The target was a thiol-disulfide isomerase from Bacteroidota: MKVLLIALSCLWTFTTPVWETDFEKARQTAVNNHHLILLNFSGSDWCGPCIRLKNEFFNNTAFLTFADQQLVLLNADFPRSKKNQLSKEQQKRNDSLADKYNPEGHFPYTLLLDENGKVLKTWEGIPNTTPEGFVDQLKNTFHATGK

The starting antibody Fv, numbered sequentially along each chain: VH: EVQLVESGGGLIQPGGSLRLSCVVSGFTVSFYYMSWIRQAPGKGLEWVSVIDQEGQTAYADSVKGRFTISRDSSQNTLYLQMNSLRAEDTAVYYCARDQIRGGAWGQGTLVTVSS VL: DIQMTQSPSPLSASVGDRVTITCQASQDISYRLNWYQQKPGKAPKLLIHDDDNLQAGVPSRFSGSGSGTDFTFTISSLQPEDIATYYCQQPMDDPYTFGGGTKVEIK

The two are predicted to dock like this:
């Protein structure tokens, strides 16, 4: 009887992660929690590799565990379709991030930033490794920062 | 250093066929929506066709059934196969990378359809 | 298809003038409108995307505004190098559609 309650509690701790859409909010959270920021540029309704990256890497259990402990997840989406249209304010936030961090317009493009927005590592396209190998790259970069 | 270079234009008779090529560099052709856009002499711009990253295609009604867009990822090249050409297909043809952030166009290739 | 109507066409102005071009869409396209510049013998160049976002390297004298169906492109002080044809374009629904163009000339 008591073992069932413990198992149920564990199931509720790993829901779908919250991806921030506001850099200043993400940065403030990263400062407060001593986290790094993982910034992803995506085309959610047109970019097949972006969808694959999300499904195979960002939804991987090892990634979710590491991200929950050590990352603030920040998404800059650039949808095409009318039904997925962002608010004007959100479009301008994403556009400003792209001007700074993705000026050549690569999709997907993933960056690991420190809490001040300094670029620590980048991935263009799908990482050329397994999801677990990608998490190892994140851990190695995180360790190098002394966090 | 994004570049798009069209080729394959020329003079062709009505009913003829022509294949346009667009060699791209600085990005991978299959990672983006790629389009063909044309401009008849002294006229405005007209979208012709698009291919998405999954290979899905769309065409303007004026070319549907006659033109085929395709790509070859190993050569990083976009193609436009044009069949059953008509006088109204006379235009400069541009290839373009998707216009979401940093839209990029080639310099165009002229297709002239005339007797 | 979404029809795009530009005016005026053509337009003559003096160096230093404020130039205004309008574009009307046949359907609500929210903020989804791009502006292109095409100089003679050259490919079109994207200046502004999604209503008012300047492309990198585009001079600040170029601006856009509007929403819904009515959009405005402005050159705050016309320069000789701005002689070109300007096109609006909606990138929201396939097929992409362009306005008819506005040729800007120096008096």
């Amino acid at each position: 009887m008591k073992v069932l309650l413990i198992a149920l509690s564990c199931l509720w701790t790993f829901t779908t992660p919250v991806w921030e859409t506001d850099f200043e909010k993400a940065r403030q959270t990263a400062v407060n929690n001593h986290h790094l920021i993982l910034l992803n540029f995506s085309g959610s309704d047109w970019c097949g590799p972006c969808i694959r990256l999300k499904n195979e890497f960002f939804n991987n259990t090892a990634f979710l565990t590491f991200a929950d402990q050590q990352l603030v997840l920040l998404n800059a989406d650039f949808p095409r379709s009318k039904k997925n249209q962002l608010s004007k304010e959100q479009q301008k936030r994403n556009d400003s991030l792209a001007d700074k961090y993705n000026p050549e317009g690569h999709f997907p493009y993933t960056l690991l930033l420190d809490e001040n927005g300094k670029v620590l590592k980048t991935w263009e396209g799908i990482p050329n490794t397994t999801p677990e190998g990608f998490v190892d790259q994140l851990k190695n970069t995180f360790h190098a920062t002394g966090k | 250093e994004v570049q798009l270079v069209e080729s394959g234009g020329g003079l062709i008779q009505p009913g003829g066929s022509l294949r346009l090529s667009c060699v791209v560099s600085g990005f991978t052709v299959s990672f983006y929506y790629m389009s063909w856009i044309r401009q008849a002499p002294g006229k405005g711009l007209e979208w012709v066709s698009v291919i998405d990253q999954e290979g899905q295609t769309a065409y303007a009604d004026s070319v549907k059934g006659r033109f085929t867009i395709s790509r070859d990822s190993s050569q990083n090249t976009l193609y436009l196969q044009m069949n059953s050409l008509r006088a109204e297909d006379t235009a400069v043809y541009y290839c373009a990378r998707d216009q979401i952030r940093g839209g990029a166009w080639g310099q165009g290739t002229l297709v002239t359809v005339s007797s | 298809d979404i029809q795009m109507t530009q005016s005026p066409s053509p337009l003559s102005a003096s160096v230093g003038d404020r130039v205004t071009i309008t574009c009307q869409a046949s359907q609500d396209i929210s903020y989804r409108l791009n502006w292109y510049q095409q100089k003679p013998g050259k490919a079109p160049k994207l200046l502004i995307h999604d209503d008012d976002n300047l492309q990198a390297g585009v001079p600040s004298r170029f601006s856009g505004s509007g929403s819904g169906t009515d959009f405005t492109f402005t050159i705050s002080s016309l320069q000789p190098e701005d002689i070109a044809t300007y096109y609006c374009q909606q990138p929201m629904d396939d097929p992409y559609t362009f306005g008819g163009g506005t040729k800007v000339e120096i008096k």

All structures and outcomes below were computed, by modelling and comparing interfaces, and none was measured.

## Variant 1: light Asp50→Glu/Asp52→Glu

Light Asp50 lay against target Gln91, and light Asp52 formed salt bridges with target Lys88 and Lys92. Lengthening both acids was predicted to weaken binding, so the starting design remained the incumbent.

Glu50 only grazed Gln91, Glu52 paired with Lys88 alone, and light Asn53 lost its hydrogen bond to Lys92. Since charge was conserved, the placement of the carboxylates probably mattered.

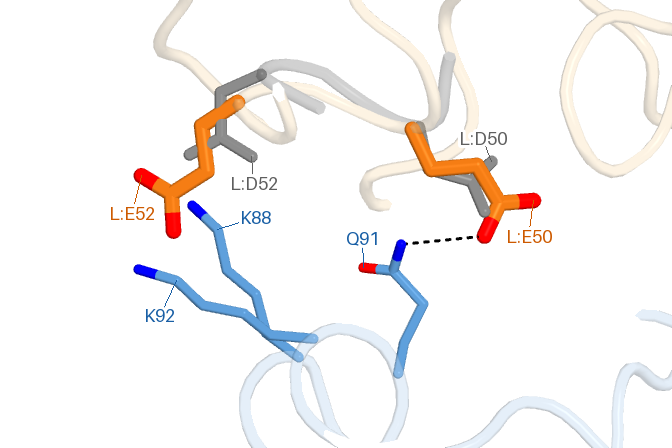
Light Asp50→Glu/Asp52→Glu beside target Lys88, Gln91 and Lys92, with old side chains gray, new ones orange and target residues blue. Throughout, dashed lines are the polar contacts of just the one model drawn; only those that persist from model to model count as bonds in the text.

## Variant 2: heavy Arg101→His/light Ser30→Tyr

Heavy Arg101 rested on target Phe78, Ala98 and Phe107 while pairing with Asp95 and Asp99; light Ser30 hydrogen-bonded to target Gln85. The variant was a far poorer predicted binder than the incumbent.

It could not be placed reliably on the target. Histidine, shorter and mostly neutral, would hardly reproduce arginine's salt bridges, although the bulky tyrosine may also have contributed.

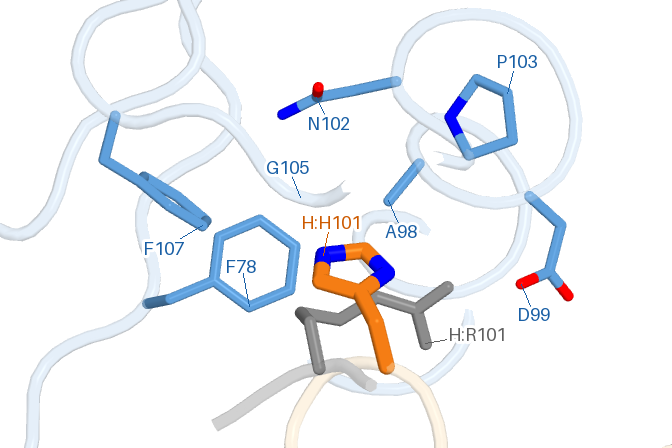
Heavy Arg101→His near target Phe78, Ala98, Asp99 and Phe107.

## Variant 3: heavy Ile100→Val/light Asp50→Leu

Heavy Ile100 touched target Trp46, Phe78 and Arg80, and light Asp50 met target Gln91. Together the edits were computed to be unfavorable.

Val100 no longer reached Trp46. Leu50 still met Gln91, but neighboring light His49 lost its packing against target Asp95. Removing a carbon from an aromatic patch plausibly loosened the fit, though neither edit was tested alone.

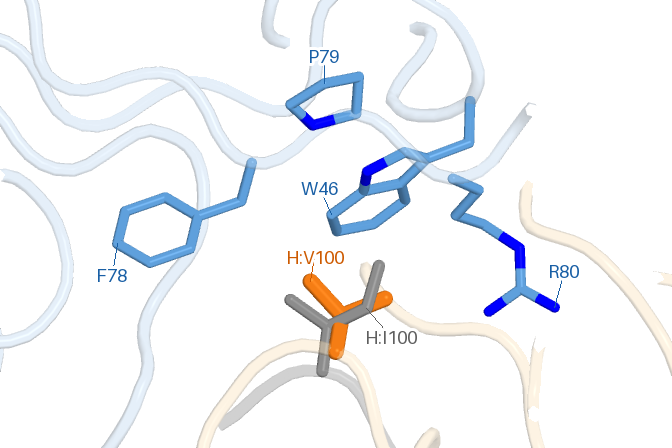
Heavy Ile100→Val against target Trp46, Phe78 and Arg80.

## Variant 4: heavy Tyr32→Phe/light Asp51→Trp

Heavy Tyr32 hydrogen-bonded to the backbone of target Gly105 and leaned on His106, while light Asp51 paired with target Lys88. This variant underperformed the incumbent in silico.

Phe32 lay against Gly105 and His106, and Trp51 against Lys88, so two polar interactions had given way to simple packing. Nearby heavy-chain contacts also rearranged. The lost salt bridge was a likely cost, since an indole cannot balance lysine's charge.

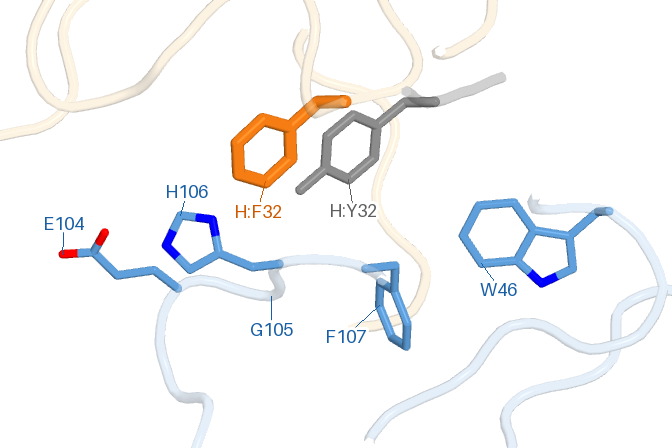
Heavy Tyr32→Phe beside target Gly105, His106 and Phe107.

## Variant 5: heavy Phe31→Arg/Arg101→Thr

Heavy Phe31 sat on target Pro49, and heavy Arg101 spanned target Phe78, Ala98, Phe107, Asp95 and Asp99. Replacing both was predicted to weaken binding greatly.

No dependable arrangement of the complex emerged. Threonine has neither the reach nor the charge to engage the aspartates. Together with variant 2, this suggested a need for Arg101, although each variant carried a second edit.

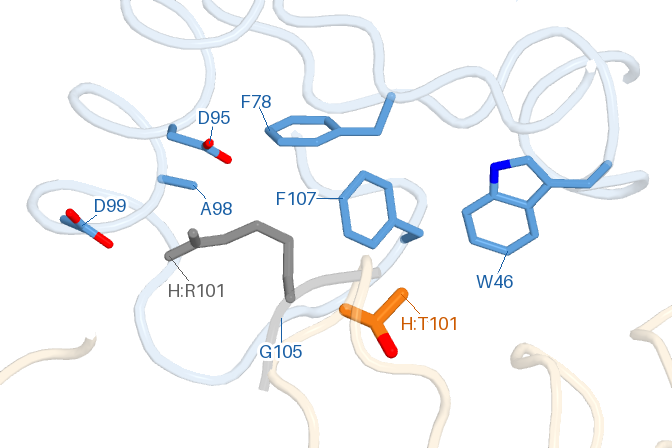
Heavy Arg101→Thr among target Phe78, Asp95, Asp99 and Phe107.

## Variant 6: light Tyr31→Lys/Asn53→Gln

Light Tyr31 covered target Leu86, Lys88 and Gln91 and hydrogen-bonded to the Leu86 backbone. Light Asn53 hydrogen-bonded to target Gln91 and Lys92 and touched Asp95. The edits were computed to be strongly unfavorable.

The binding geometry was too uncertain to assign contacts. Lys31 would have removed a broad ring and brought positive charge near target Lys88, a plausible penalty, while the longer Gln53 may have misplaced its amide.

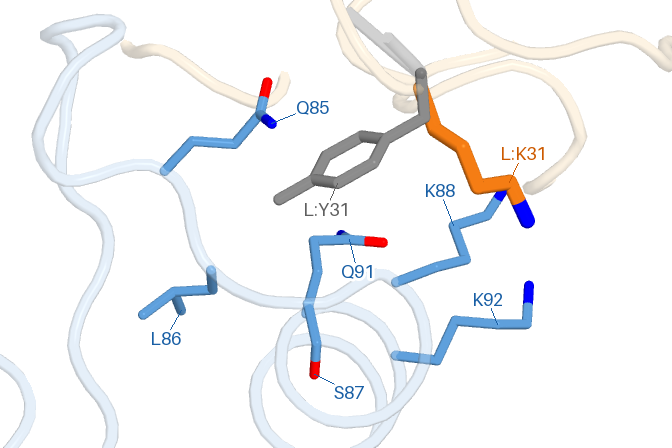
Light Tyr31→Lys, overlaid on the earlier design's pose, near target Leu86, Lys88 and Gln91.

## Variant 7: heavy Gly26→Thr/light Asp50→His

Heavy Gly26 only brushed target His106, whereas light Asp50 rested against target Gln91. The result was a poorer predicted binder than the incumbent.

Thr26 stayed peripheral and His50 still met Gln91. However, light His49 and Asn53 lost hydrogen bonds to target Asp95 and Gln91, respectively, among other shifts. The imidazole may have disturbed its polar neighbors.

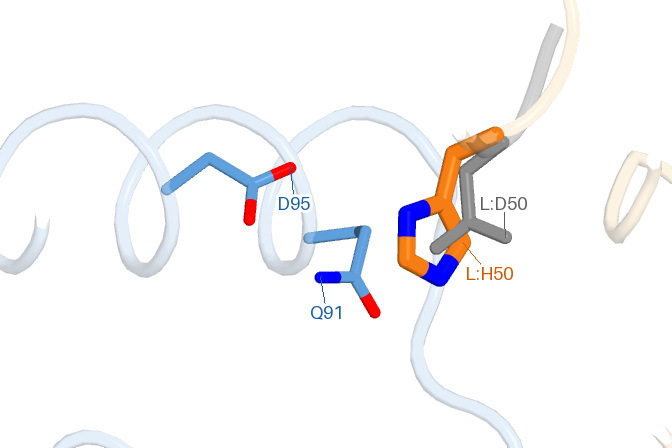
Light Asp50→His next to target Gln91 and Asp95.

## Variant 8: heavy Tyr32→Lys/Tyr33→His

Heavy Tyr32 engaged target Gly105 and His106, and heavy Tyr33 lay against target Trp46 and Arg80. With both replaced, the design underperformed severely in silico.

The model gave no trustworthy placement. The adjacent tyrosines probably supplied a packing surface that a flexible cation and a smaller, more polar ring could not match.

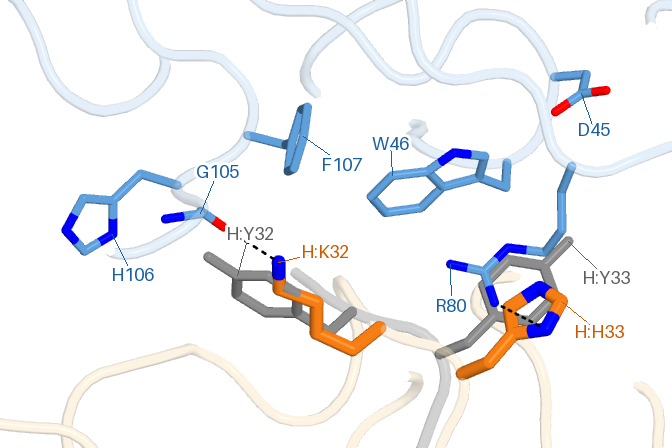
Heavy Tyr32→Lys/Tyr33→His with target Trp46, Arg80, Gly105 and His106.

## Variant 9: light Tyr31→Trp/Asp94→Tyr

Light Tyr31 lay across target Leu86, Lys88 and Gln91, hydrogen-bonding to the Leu86 backbone; light Asp94 had no persistent partner on the target. The pair of edits was predicted to strengthen binding, and the variant became the incumbent.

Trp31 extended the packing to target Gln85 and hydrogen-bonded to Gln91 instead, while Tyr94 merely skimmed target Arg80. Heavy Tyr33 and Gln53 gained hydrogen bonds to the target backbone at Trp46 and Phe107, respectively, as some other heavy-chain contacts lapsed. The broader indole seemed the likelier contributor.

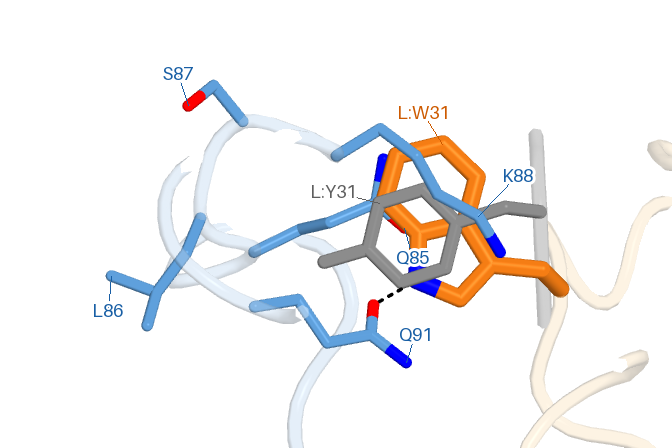
Light Tyr31→Trp over target Gln85, Leu86, Lys88 and Gln91.

## Variant 10: light Trp31→Tyr/Asn53→Ser

In the new incumbent, light Trp31 covered target Gln85, Leu86, Lys88 and Gln91, and light Asn53 hydrogen-bonded to target Lys92 and Asp95. Shrinking both was computed to be unfavorable.

Tyr31 recovered the bond to the Leu86 backbone but left Gln91, and Ser53 scarcely reached the target. A salt bridge between heavy Arg97 and target Glu104 also disappeared. Reduced reach at either position could account for the result.

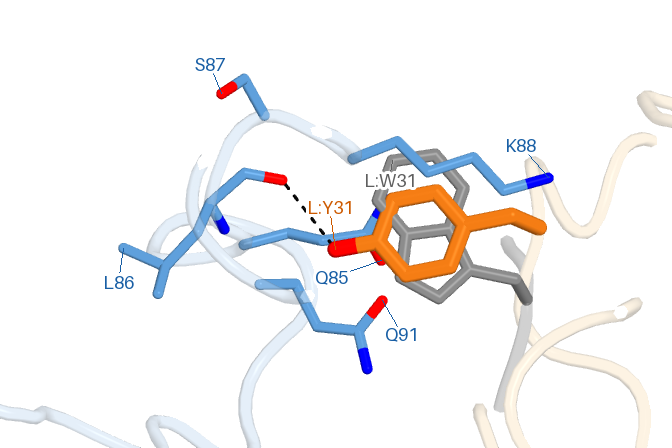
Light Trp31→Tyr beside target Gln85, Leu86, Lys88 and Gln91.

## Variant 11: light Arg32→Asp/Asp52→Thr

Light Arg32 hydrogen-bonded to the backbone of target Pro79 and Arg80, and light Asp52 bridged target Lys88 and Lys92. This variant was a much poorer predicted binder.

Its position on the target remained unresolved. Aspartate cannot donate hydrogen bonds to backbone carbonyls, and threonine cannot form salt bridges, so both sets of interactions were presumably forfeited.

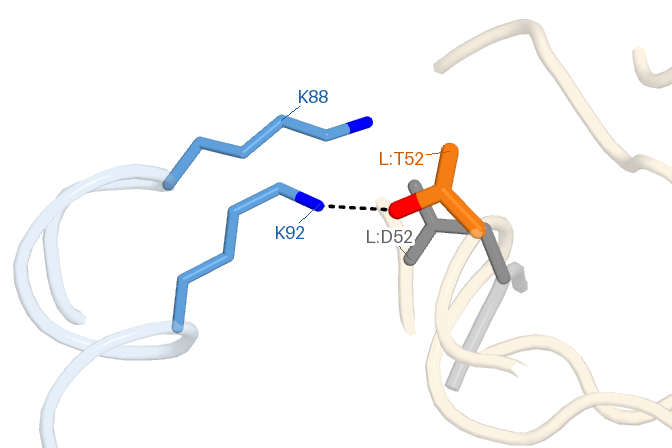
Light Asp52→Thr facing target Lys88 and Lys92.

## Variant 12: heavy Ile100→Val/light Asn53→Asp

Heavy Ile100 nestled among target Trp46, Phe78 and Phe107, while light Asn53 hydrogen-bonded to target Lys92 and Asp95. The edits were predicted to weaken binding sharply.

No reliable complex was obtained. Valine had accompanied a milder loss in variant 3, which cast suspicion on repulsion between the new Asp53 and target Asp95. The backgrounds differed, however, so the comparison was only suggestive.

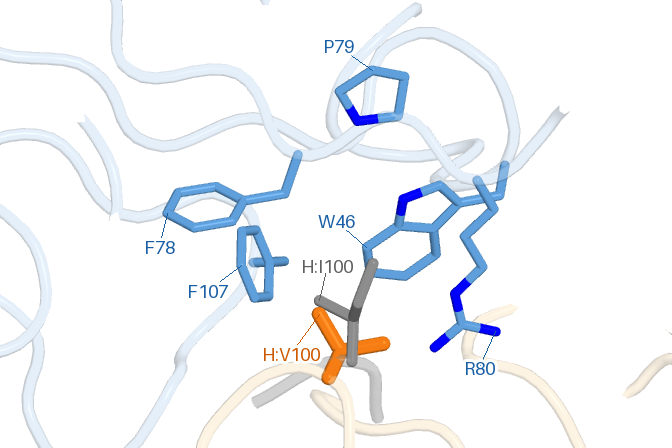
Heavy Ile100→Val among target Trp46, Phe78 and Phe107.

## Variant 13: heavy Phe31→Lys/Gln99→Ser

Heavy Phe31 now made only glancing contact with target Phe107. Heavy Gln99 lay against target Trp46 and Phe107 and hydrogen-bonded to the Gly105 backbone. The variant underperformed the incumbent by a wide margin in silico.

Lys31 gained a salt bridge with target Glu124, but Ser99 retained only a faint contact with Gly105, and light Ser30 lost its bond to target Gln85. The new ion pair apparently could not replace glutamine's packing and backbone recognition.

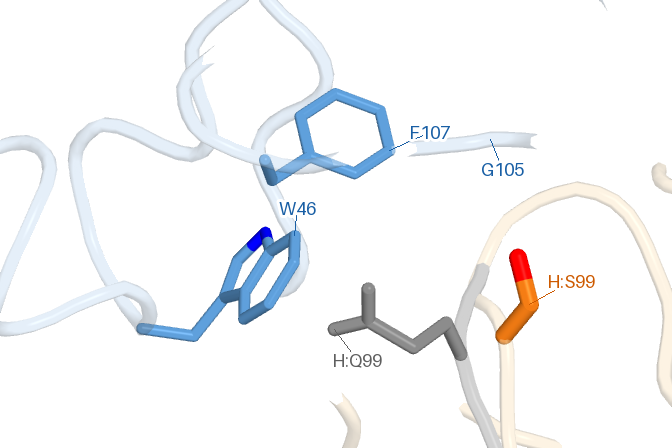
Heavy Gln99→Ser near target Trp46, Gly105 and Phe107.

## Variant 14: heavy Glu54→Asp/light Ser30→Val

Heavy Glu54 touched target Gly48 and Pro49 and paired with Arg52; light Ser30 hydrogen-bonded to target Gln85. These edits were computed to be favorable, and both were carried forward.

Asp54 kept the salt bridge without the packing, and Val30 lightly brushed target Lys82 and Gln85. Light Arg32 gained contact with Gln85, while light Trp31 lost its hydrogen bond to target Gln91. A shorter acid may hold an ion pair at less cost in flexibility, but the contacts did not clearly explain the gain.

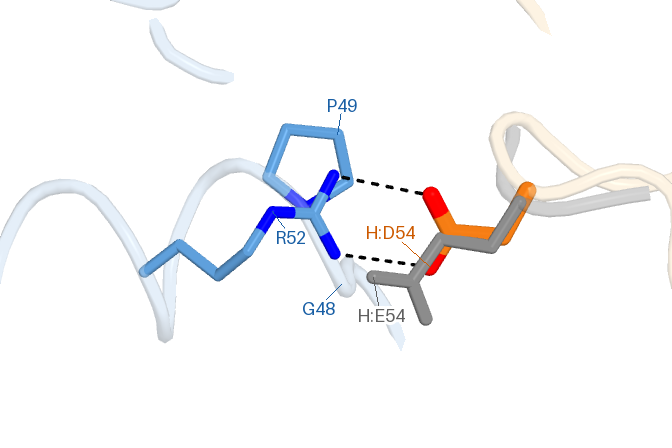
Heavy Glu54→Asp beside target Gly48, Pro49 and Arg52.

## Variant 15: heavy Ile100→Pro/light Met92→Leu

Heavy Ile100 rested on target Trp46 and Phe78, and light Met92 on target Lys82. Their replacement gave a far poorer predicted binder than the new incumbent.

Both new side chains kept those partners, and polar contacts appeared elsewhere, although heavy Arg97 lost its salt bridge to target Glu104. These changes hardly explained so large an effect. Proline may have strained the heavy CDR3 loop by restricting its backbone.

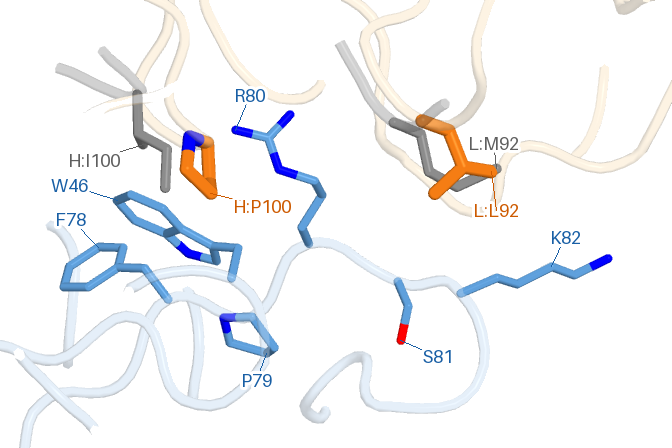
Heavy Ile100→Pro/light Met92→Leu with target Trp46, Phe78 and Lys82.

## Variant 16: heavy Phe31→Lys/Tyr32→Phe

In this incumbent, heavy Phe31 lay against target Glu124, and heavy Tyr32 both touched and hydrogen-bonded to target His106. The variant outperformed the incumbent in silico and replaced it.

Lys31 only grazed target Phe107 and Glu124, Phe32 settled against Gly105 and His106, and heavy Ile100 gained contact with target Arg80. A close approach between light Asp50 and target Asp95 vanished, perhaps easing repulsion, though light Asn53 and Tyr96 lost hydrogen bonds.

Both edits had appeared in poorer predicted binders. This pointed toward their former partners, light Asp51→Trp and heavy Gln99→Ser, as the liabilities, although the background had since changed.

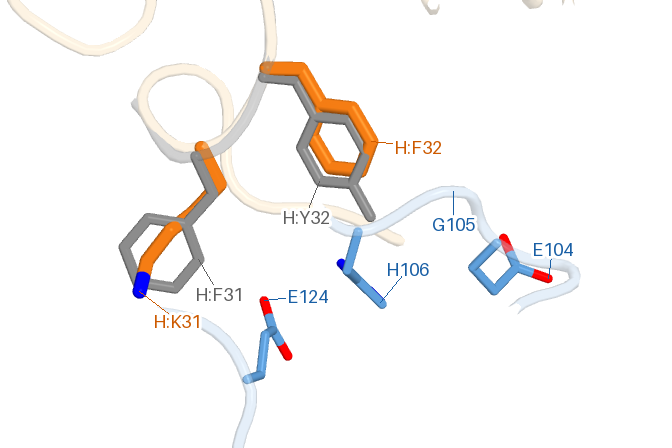
Heavy Phe31→Lys/Tyr32→Phe near target Gly105, His106 and Glu124.

## Variant 17: light Trp31→Tyr/Met92→Leu

Light Trp31 covered target Gln85, Lys88 and Gln91, and light Met92 ran along target Ser81 and Lys82. The edits were predicted to weaken binding and were not kept.

Tyr31 engaged target Leu86 and its backbone but left Gln85, and Leu92 touched only Lys82. Light Tyr96 regained a hydrogen bond to target Arg80. The added bonds apparently counted for less than the fit of the indole, the flexible methionine, or both.

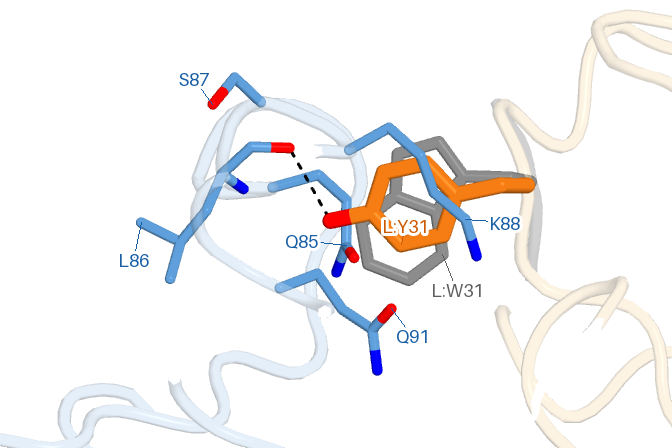
Light Trp31→Tyr against target Gln85, Leu86, Lys88 and Gln91.

## The final design

The best design overall was variant 16: VH: EVQLVESGGGLIQPGGSLRLSCVVSGFTVSKFYMSWIRQAPGKGLEWVSVIDQDGQTAYADSVKGRFTISRDSSQNTLYLQMNSLRAEDTAVYYCARDQIRGGAWGQGTLVTVSS VL: DIQMTQSPSPLSASVGDRVTITCQASQDIVWRLNWYQQKPGKAPKLLIHDDDNLQAGVPSRFSGSGSGTDFTFTISSLQPEDIATYYCQQPMDYPYTFGGGTKVEIK

It was a far better predicted binder than the starting design, with a confidently modelled interface. It carried heavy Phe31→Lys/Tyr32→Phe/Glu54→Asp and light Ser30→Val/Tyr31→Trp/Asp94→Tyr.

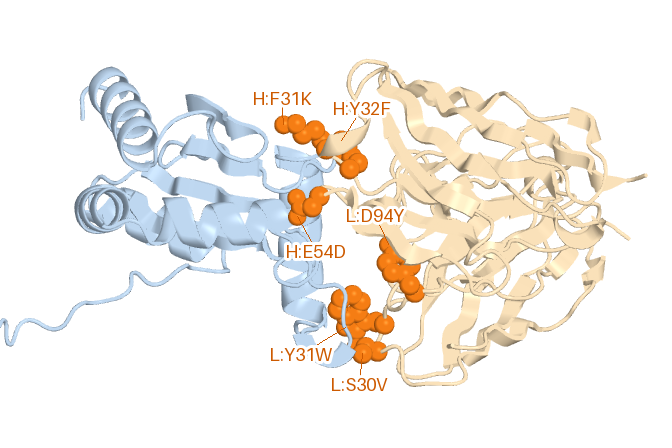
The final complex, with the target pale blue, the binder pale orange and side chains that differ from the start as orange spheres.

## What the predictions favored

On the heavy chain, the predictions favored a CDR3 loop with enough reach to fit the target's aromatic patch of Trp46, Phe78 and Phe107. Ile100 supplied aliphatic bulk there, flanked by Gln99 at target Gly105 and by Arg101, a long cation paired with target Asp95 and Asp99. Aromatic rings at heavy 32 and 33 covered target His106 and Trp46, and the hydroxyl at 32 was dispensable. Heavy Gln53 hydrogen-bonded to the target backbone at Phe107, while heavy Asp54 and Arg97 complemented target Arg52 and Glu104.

On the light chain, they favored tryptophan at 31 across target Gln85, Lys88 and Gln91, and short acids at 51 and 52 facing target Lys88 and Lys92. Light Arg32 served as a donor to the target backbone, His49 as a partner for target Asp95, Asn53 as a neutral amide beside target Lys92, and Met92 as a flexible contact for target Ser81 and Lys82.

The predictions argued against shortening heavy 99 to 101, placing proline at heavy 100, removing the acids at light 51 and 52, or setting like charges opposite target Lys88 or Asp95. No variant that replaced light Asp50 was favored. Because edits always came in pairs, these preferences for individual positions remained inferences.